Client: My target is the EIIA component of the cellobiose phosphotransferase system from Lactobacillaceae. The site is helical, with greasy methionines among acids, amides and histidines. How can a nanobody cover the hydrophobic parts without leaving buried polar groups unpaired?

The target is: MVEDERMQVIMGLIMHGGNAKSQAFQAIQLAKVGDFDGAKAAIAQADQSIKAAHDTQTDMLTKEAQGEHAKVDLYMVHAQDHVMNGITFRDLAVEMIAIYQKITDK

The starting nanobody, numbered sequentially along its chain, is: QVQLQESGGGLVQPGGSLRLSCAASGFTFSDYIMSWVRQAPGEGREWVSSIYPDGDSTYYADSVKGRFTIARDNVKNTLYLLMDSLKSDDTAVYYCARYDFDSGEFSWGQGTQVTVSS

Predicted complex (target, then binder):
């Protein structure tokens, strides 16, 4: 059913965005205690979460091009916000890790 | 203060069944969409199922559709997940979750471990 598919997309995007943010935050915590290998691994996990979000969005865009227009409402907008927050947080976490690396190298 | 407490997890053989429960307090349970989310070791959290306040509108991830059943009791403020035909891929910590679409925030329980192993 179309509503089941829409709920799965909405909840999937929220989860992928949330996972990316959580994994990026963990990377910062690992860098804070000097575990830079662990920090890199956590960022790699965040990148996989972002890819999963992009794969979900690509499926939606493919259906749109085929004439199956997705209904845009506040739930879909909230889901997209989670993805964008995850991406932004991951990018900032990489910069924070670089800062901790410089502090540790001194 | 929102409190969610999961129970009913355990060790089960492939093909087996389990019934998870989640006791909710600190909010008007009957007003909220409730969900089950799971997390396997070393993985991110994965949405499993959601149920609307009316108890009739239910949604499932493709990976569990036909095997799991979500239910709620708005009198007892309890969420359930009936899991049948369990497989090793279902091994995870299962969380009861309230997602507030207005705030974009989840409230989580502590989780209950489900292990499917021979």
């Amino acid at each position: 059913m179309v509503e089941d598919e829409r709920m799965q997309v909405i909840m999937g995007l929220i989860m992928h965005g949330g996972n990316a943010k959580s994994q990026a935050f963990q990377a910062i915590q690992l860098a804070k205690v000097g575990d830079f290998d662990g920090a890199k691994a956590a960022i790699a996990q965040a990148d996989q979460s972002i890819k999963a979000a992009h794969d979900t969005q690509t499926d939606m865009l493919t259906k749109e091009a085929q004439g199956e227009h997705a209904k845009v409402d506040l739930y879909m907008v909230h889901a997209q916000d989670h993805v964008m927050n995850g991406i932004t947080f991951r990018d900032l976490a990489v910069e924070m890790i670089a800062i901790y690396q410089k502090i540790t190298d001194k | 203060q929102v409190q969610l407490q999961e129970s009913g997890g355990g060790l089960v053989q492939p093909g087996g069944s389990l019934r998870l429960s989640c006791a909710a307090s600190g909010f008007t349970f009957s007003d909220y969409i409730m969900s089950w989310v799971r997390q396997a070791p070393g993985e991110g959290r994965e949405w499993v199922s959601s149920i609307y306040p009316d108890g009739d509108s239910t949604y499932y991830a493709d990976s569990v559709k036909g095997r799991f059943t979500i239910a709620r009791d708005n009198v007892k403020n309890t969420l359930y997940l009936l899991m049948d035909s369990l497989k090793s891929d279902d091994t995870a910590v299962y969380y009861c979750a309230r997602y507030d679409f207005d705030s974009g925030e989840f409230s989580w329980g502590q989780g209950t471990q489900v292990t499917v192993s021979s």

Consultant: None of these binders has been made or assayed, so all structures and binding effects are predictions. At the start, the nanobody's framework rests W47 against target M7, Q8 and M11, and V37 against target M15. Its CDR2 and CDR3 loops supply further contacts.

Client: What does T58N+G104L do in the nanobody?

Consultant: T58 in CDR2 grazes target D4, and G104 in CDR3 grazes target H78 and H82. The pair is predicted to be harmless but no help, so the start remains the running best. L104 settles against H78, while N58 stays marginal.

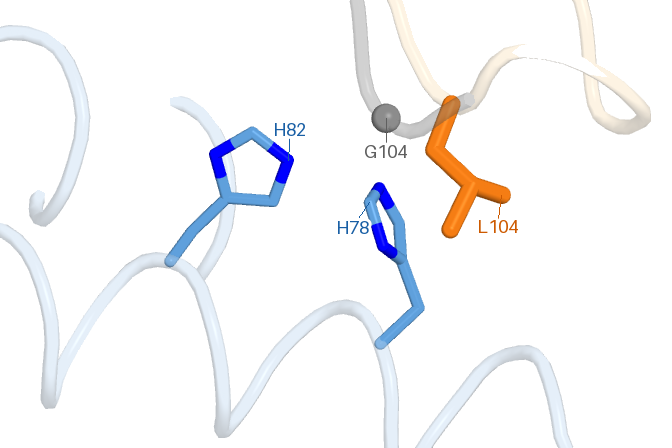
G104L is shown near target H78 and H82, with the old side chain gray, the new one orange and target residues blue. These views use one predicted model apiece and draw its polar contacts as dashes; the text counts only contacts that most of the models share.

Client: And Y59H?

Consultant: Y59 in CDR2 lies against target E3, D4 and M7. This mutant scores level with the running best and is not kept. Histidine retains E3 and M7 and hydrogen-bonds to D4, perhaps an even trade of packing for polar contact.

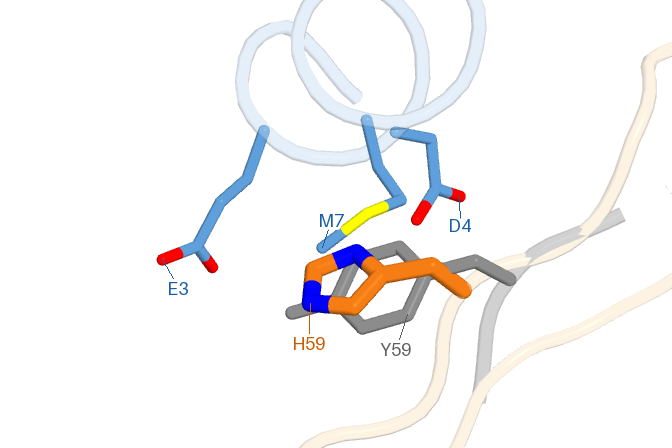
Y59H is shown with target E3, D4 and M7.

Client: What about T58R+F101H?

Consultant: T58 skims target D4, and F101 in CDR3 leans on target Y75. The modelled interface improves, making this the running best. R58 and H101 keep those same contacts, while binder Y99 gains Y75 and loses its hydrogen bond to target H82. This mutant alone cannot separate the two substitutions.

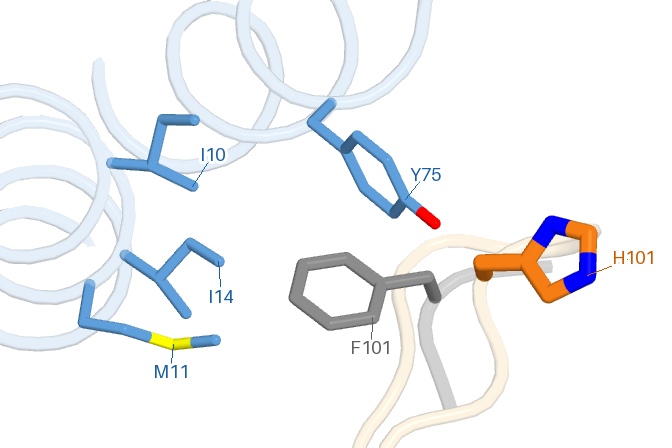
F101H is shown with target I10, M11, I14 and Y75.

Client: How does Y99F fare?

Consultant: Y99 in CDR3 now rests on target Y75. Predicted binding is about unchanged, and tyrosine stays. Phenylalanine touches target I14 and Y75, suggesting that the hydroxyl is dispensable here.

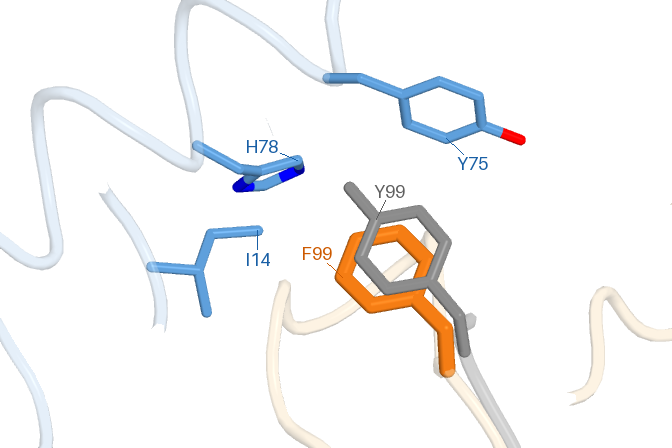
Y99F is shown with target I14, Y75 and H78.

Client: What happens with Y52L?

Consultant: Y52 in CDR2 contacts target M7. The mutant is expected to be a stronger binder and becomes the running best. Leucine has no consistent partner on the target, so the contacts do not explain the gain.

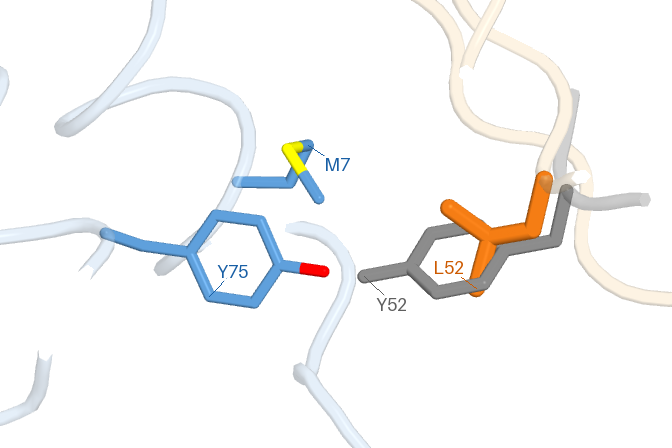
Y52L is shown with target M7 and Y75.

Client: And Y99I?

Consultant: In the running best, Y99 touches target I14 and Y75. The substitution is predicted to be very harmful and is dropped. Isoleucine only brushes I14. Binder I33 also loses Y75, and hydrogen bonds from binder D62 to target Q8 and binder H101 to target H78 disappear. Since phenylalanine is tolerated, the position probably needs an aromatic ring's reach.

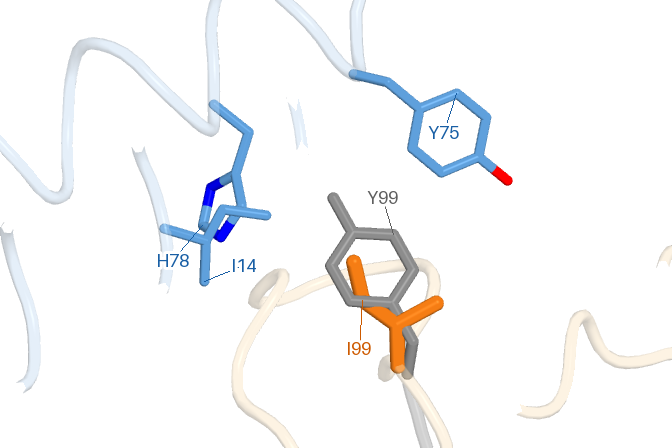
Y99I is shown with target I14, Y75 and H78.

Client: What does G104T do?

Consultant: G104 makes a backbone hydrogen bond with target H82. The mutant scores below the running best. Threonine keeps that bond and meets target H78, but binder Y99 loses target Y75. A side chain may disturb this loop, although the earlier mutant containing leucine suggests that this depends on the residue or its context.

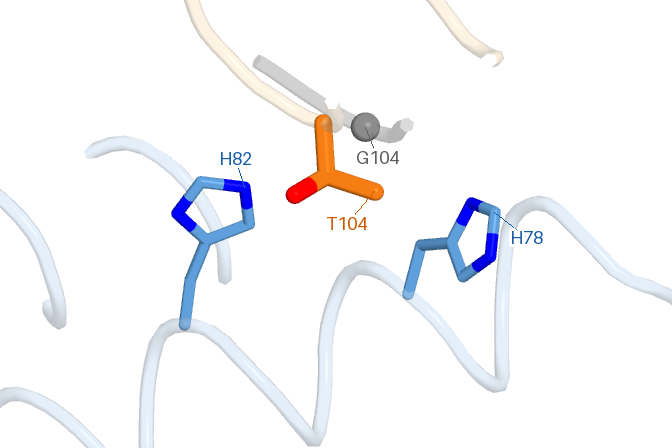
G104T is shown with target H78 and H82.

Client: What about H101F, restoring the starting residue?

Consultant: H101 sits against target L74 and Y75, with a backbone hydrogen bond to target H78. The modelled interface deteriorates sharply, so histidine stays. Phenylalanine touches Y75 and H78 but loses L74 and that bond, and new contacts elsewhere, including a salt bridge from binder K65 to target D4, do not compensate. The smaller, polar ring may fit better here.

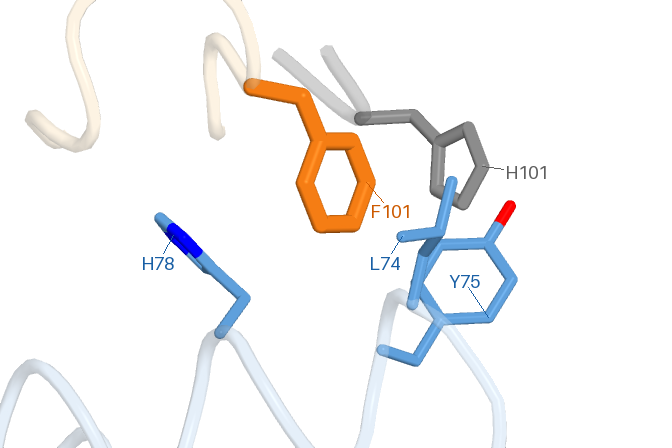
H101F is shown with target L74, Y75 and H78.

Client: And S50E+G104L?

Consultant: S50 in CDR2 just reaches target M11, and the G104 backbone bonds to target H82. The pair is predicted to impair binding severely and is discarded. No reliable binding arrangement emerges, so there are no contacts to read. A charge beside methionine could be costly, but either substitution may be responsible.

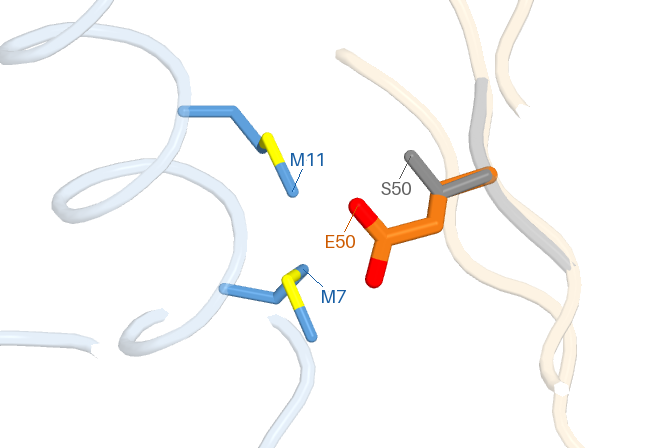
S50E is overlaid on the earlier design's pose, with target M7 and M11.

Client: How does R58Y compare?

Consultant: R58 has only a glancing contact with target D4. The mutant is expected to be a weaker binder, so arginine stays. Tyrosine is equally peripheral, while binder D62 loses its bond to target Q8 and binder K65 pairs with D4. Arginine's charge may suit this acidic stretch from a distance.

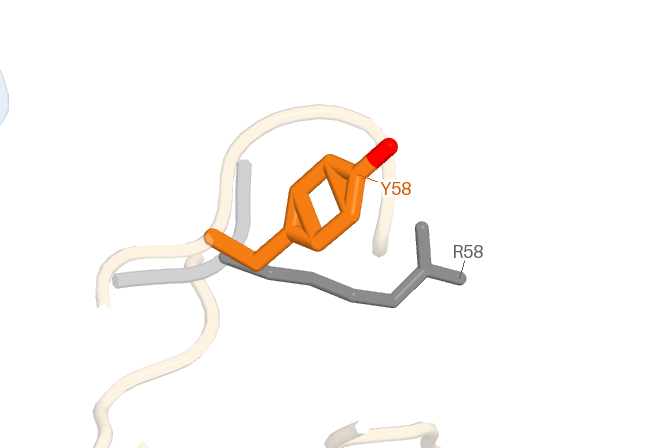
R58Y is shown with no target residue close enough to draw.

Client: What about S103Y+G104A?

Consultant: In CDR3, S103 brushes target H78, next to G104 and its bond to target H82. The mutant scores far below the running best. Y103 finds no stable partner, A104 keeps the bond and touches H78, and binder D62 loses its bond to target Q8. Added bulk may strain the loop, though neither substitution can be singled out.

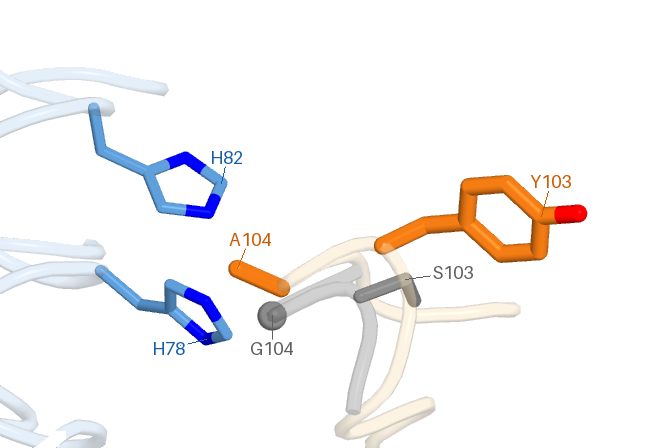
S103Y+G104A is shown with target H78 and H82.

Client: And S103P?

Consultant: S103 has just that light touch on target H78. Proline is predicted to be harmful and is not kept. It grazes H78 too, but binder H101 loses target Y75 and its bond to H78, and binder D62 loses its bond to target Q8. Proline's rigid backbone plausibly shifts its neighbours.

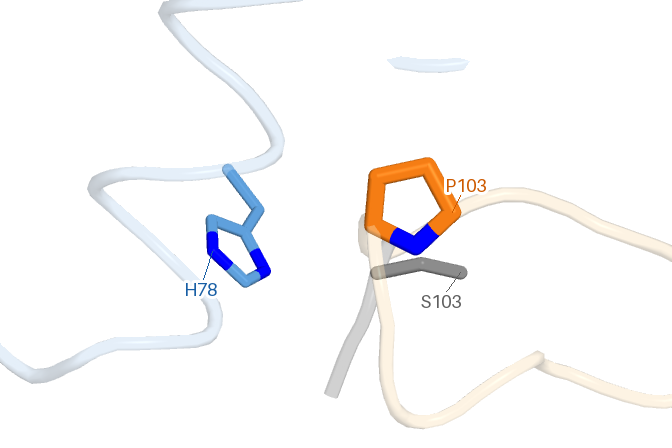
S103P is shown with target H78.

Client: What does I33L do?

Consultant: I33 in CDR1 rests against target Y75. The substitution is predicted to be helpful and joins the running best. Leucine keeps Y75 and adds target M11, while a backbone hydrogen bond to target Q8 passes from binder D62 to Y60. Branching farther from the backbone may let it bridge both hydrophobic side chains.

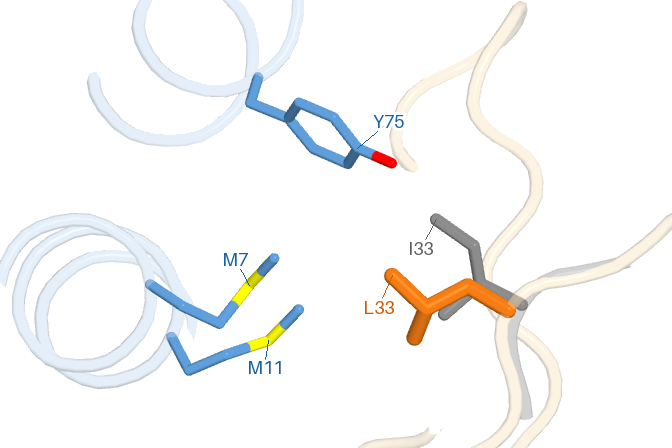
I33L is shown with target M7, M11 and Y75.

Client: How about S103V+F106V?

Consultant: S103 skims target H78, while F106 in CDR3 covers target M11, I14 and M15. The modelled interface deteriorates greatly, and both are dropped. V103 remains marginal, and V106 only grazes target I14 and H82. Losing the ring's hydrophobic cover is the likely cause, though the pair does not isolate it.

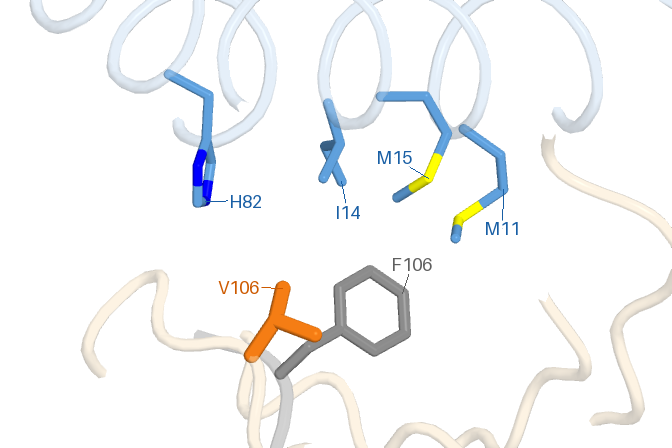
F106V is shown with target M11, I14, M15 and H82.

Client: And H101F with L33 in place?

Consultant: H101 still contacts target L74 and Y75 and bonds to target H78. This mutant is expected to be a much weaker binder, so histidine stays. Phenylalanine keeps the backbone bond this time but again loses L74, and binder L33 loses Y75. The shared loss of L74 suggests that ring placement matters more than that bond.

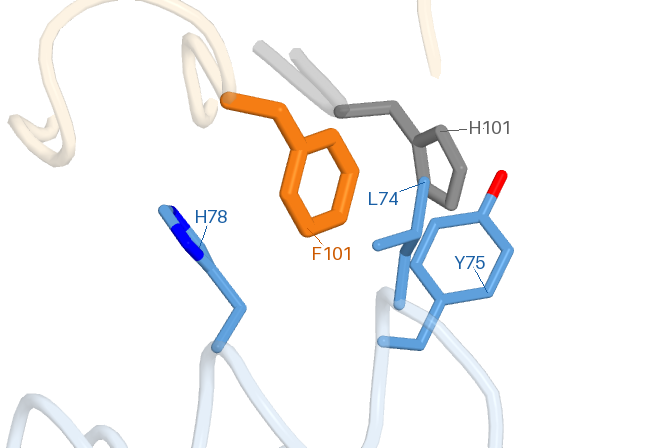
H101F is shown with target L74, Y75 and H78.

Client: What happens with L33A+Y99F?

Consultant: L33 spans target M11 and Y75, and Y99 also meets Y75. The mutant scores far below the running best. Alanine makes no lasting contact, and F99 touches target I14 instead of Y75. Y99F alone is neutral in an earlier background, which points tentatively to the missing leucine.

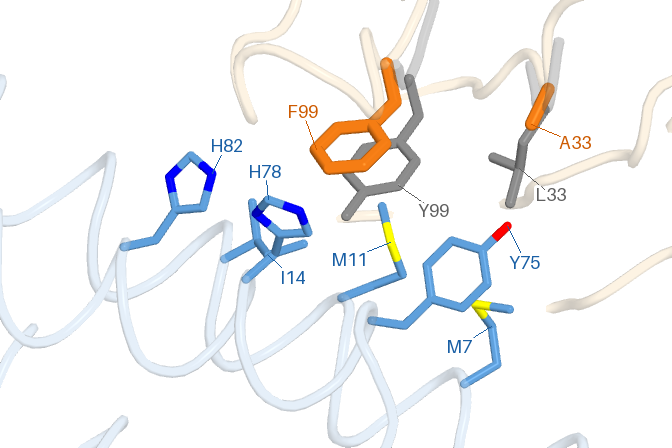
L33A+Y99F is shown with target M7, M11, I14, Y75, H78 and H82.

Client: And Y59K+G104E?

Consultant: Y59 lies against target D4 and M7, and G104 makes backbone hydrogen bonds with target H78 and H82. Together they are predicted to impair binding greatly, and neither is kept. The mutant has no dependable placement on the target, so contacts cannot explain the result. Burying either new charge might be costly.

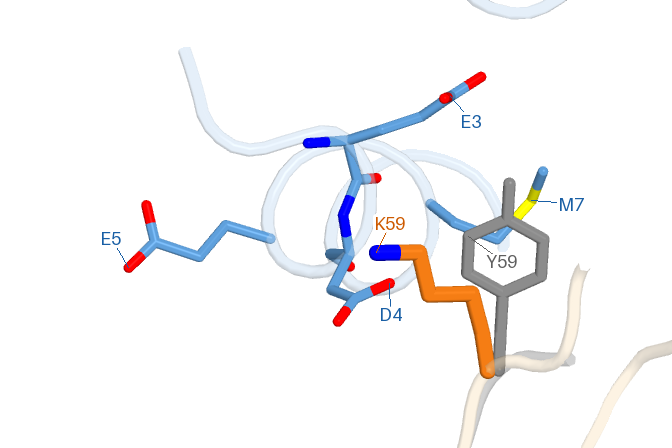
Y59K is overlaid on the earlier design's pose, with target E3, D4, E5 and M7.

Client: Which design is best overall?

Consultant: The one carrying I33L+Y52L+T58R+F101H. It is predicted to bind far better than the start, with moderate confidence in its modelled interface.

Its sequence is: QVQLQESGGGLVQPGGSLRLSCAASGFTFSDYLMSWVRQAPGEGREWVSSILPDGDSRYYADSVKGRFTIARDNVKNTLYLLMDSLKSDDTAVYYCARYDHDSGEFSWGQGTQVTVSS

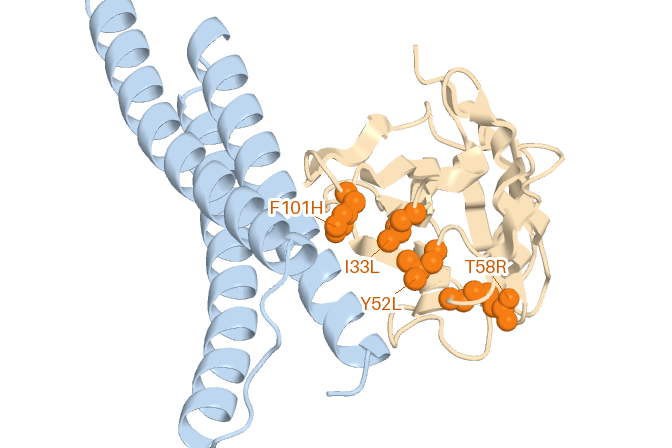
The final complex shows the target in pale blue and the binder in pale orange, with side chains that differ from the start as orange spheres.

Client: So what does this target want from a binder?

Consultant: The predictions favor hydrophobic cover over target M7, M11, I14 and M15, supplied by binder L33, V37, W47, Y59 and F106. Around target L74 and Y75, they favor an aromatic ring at binder position 99 and histidine over phenylalanine at 101. Polar groups pair mostly through backbone hydrogen bonds, the framework with target Q8 and N19, and CDR3 with target H78 and H82. At the binder's margins, leucine at 52 and arginine at 58 are preferred, for less clear reasons.

They argue against shrinking binder positions 33, 99 or 106, and against proline at 103. No replacement tried improves on binder S103 or G104. New charges at 50, 59 or 104 also look risky, though that evidence, like the evidence against shrinking 33 and 106, comes only from paired substitutions.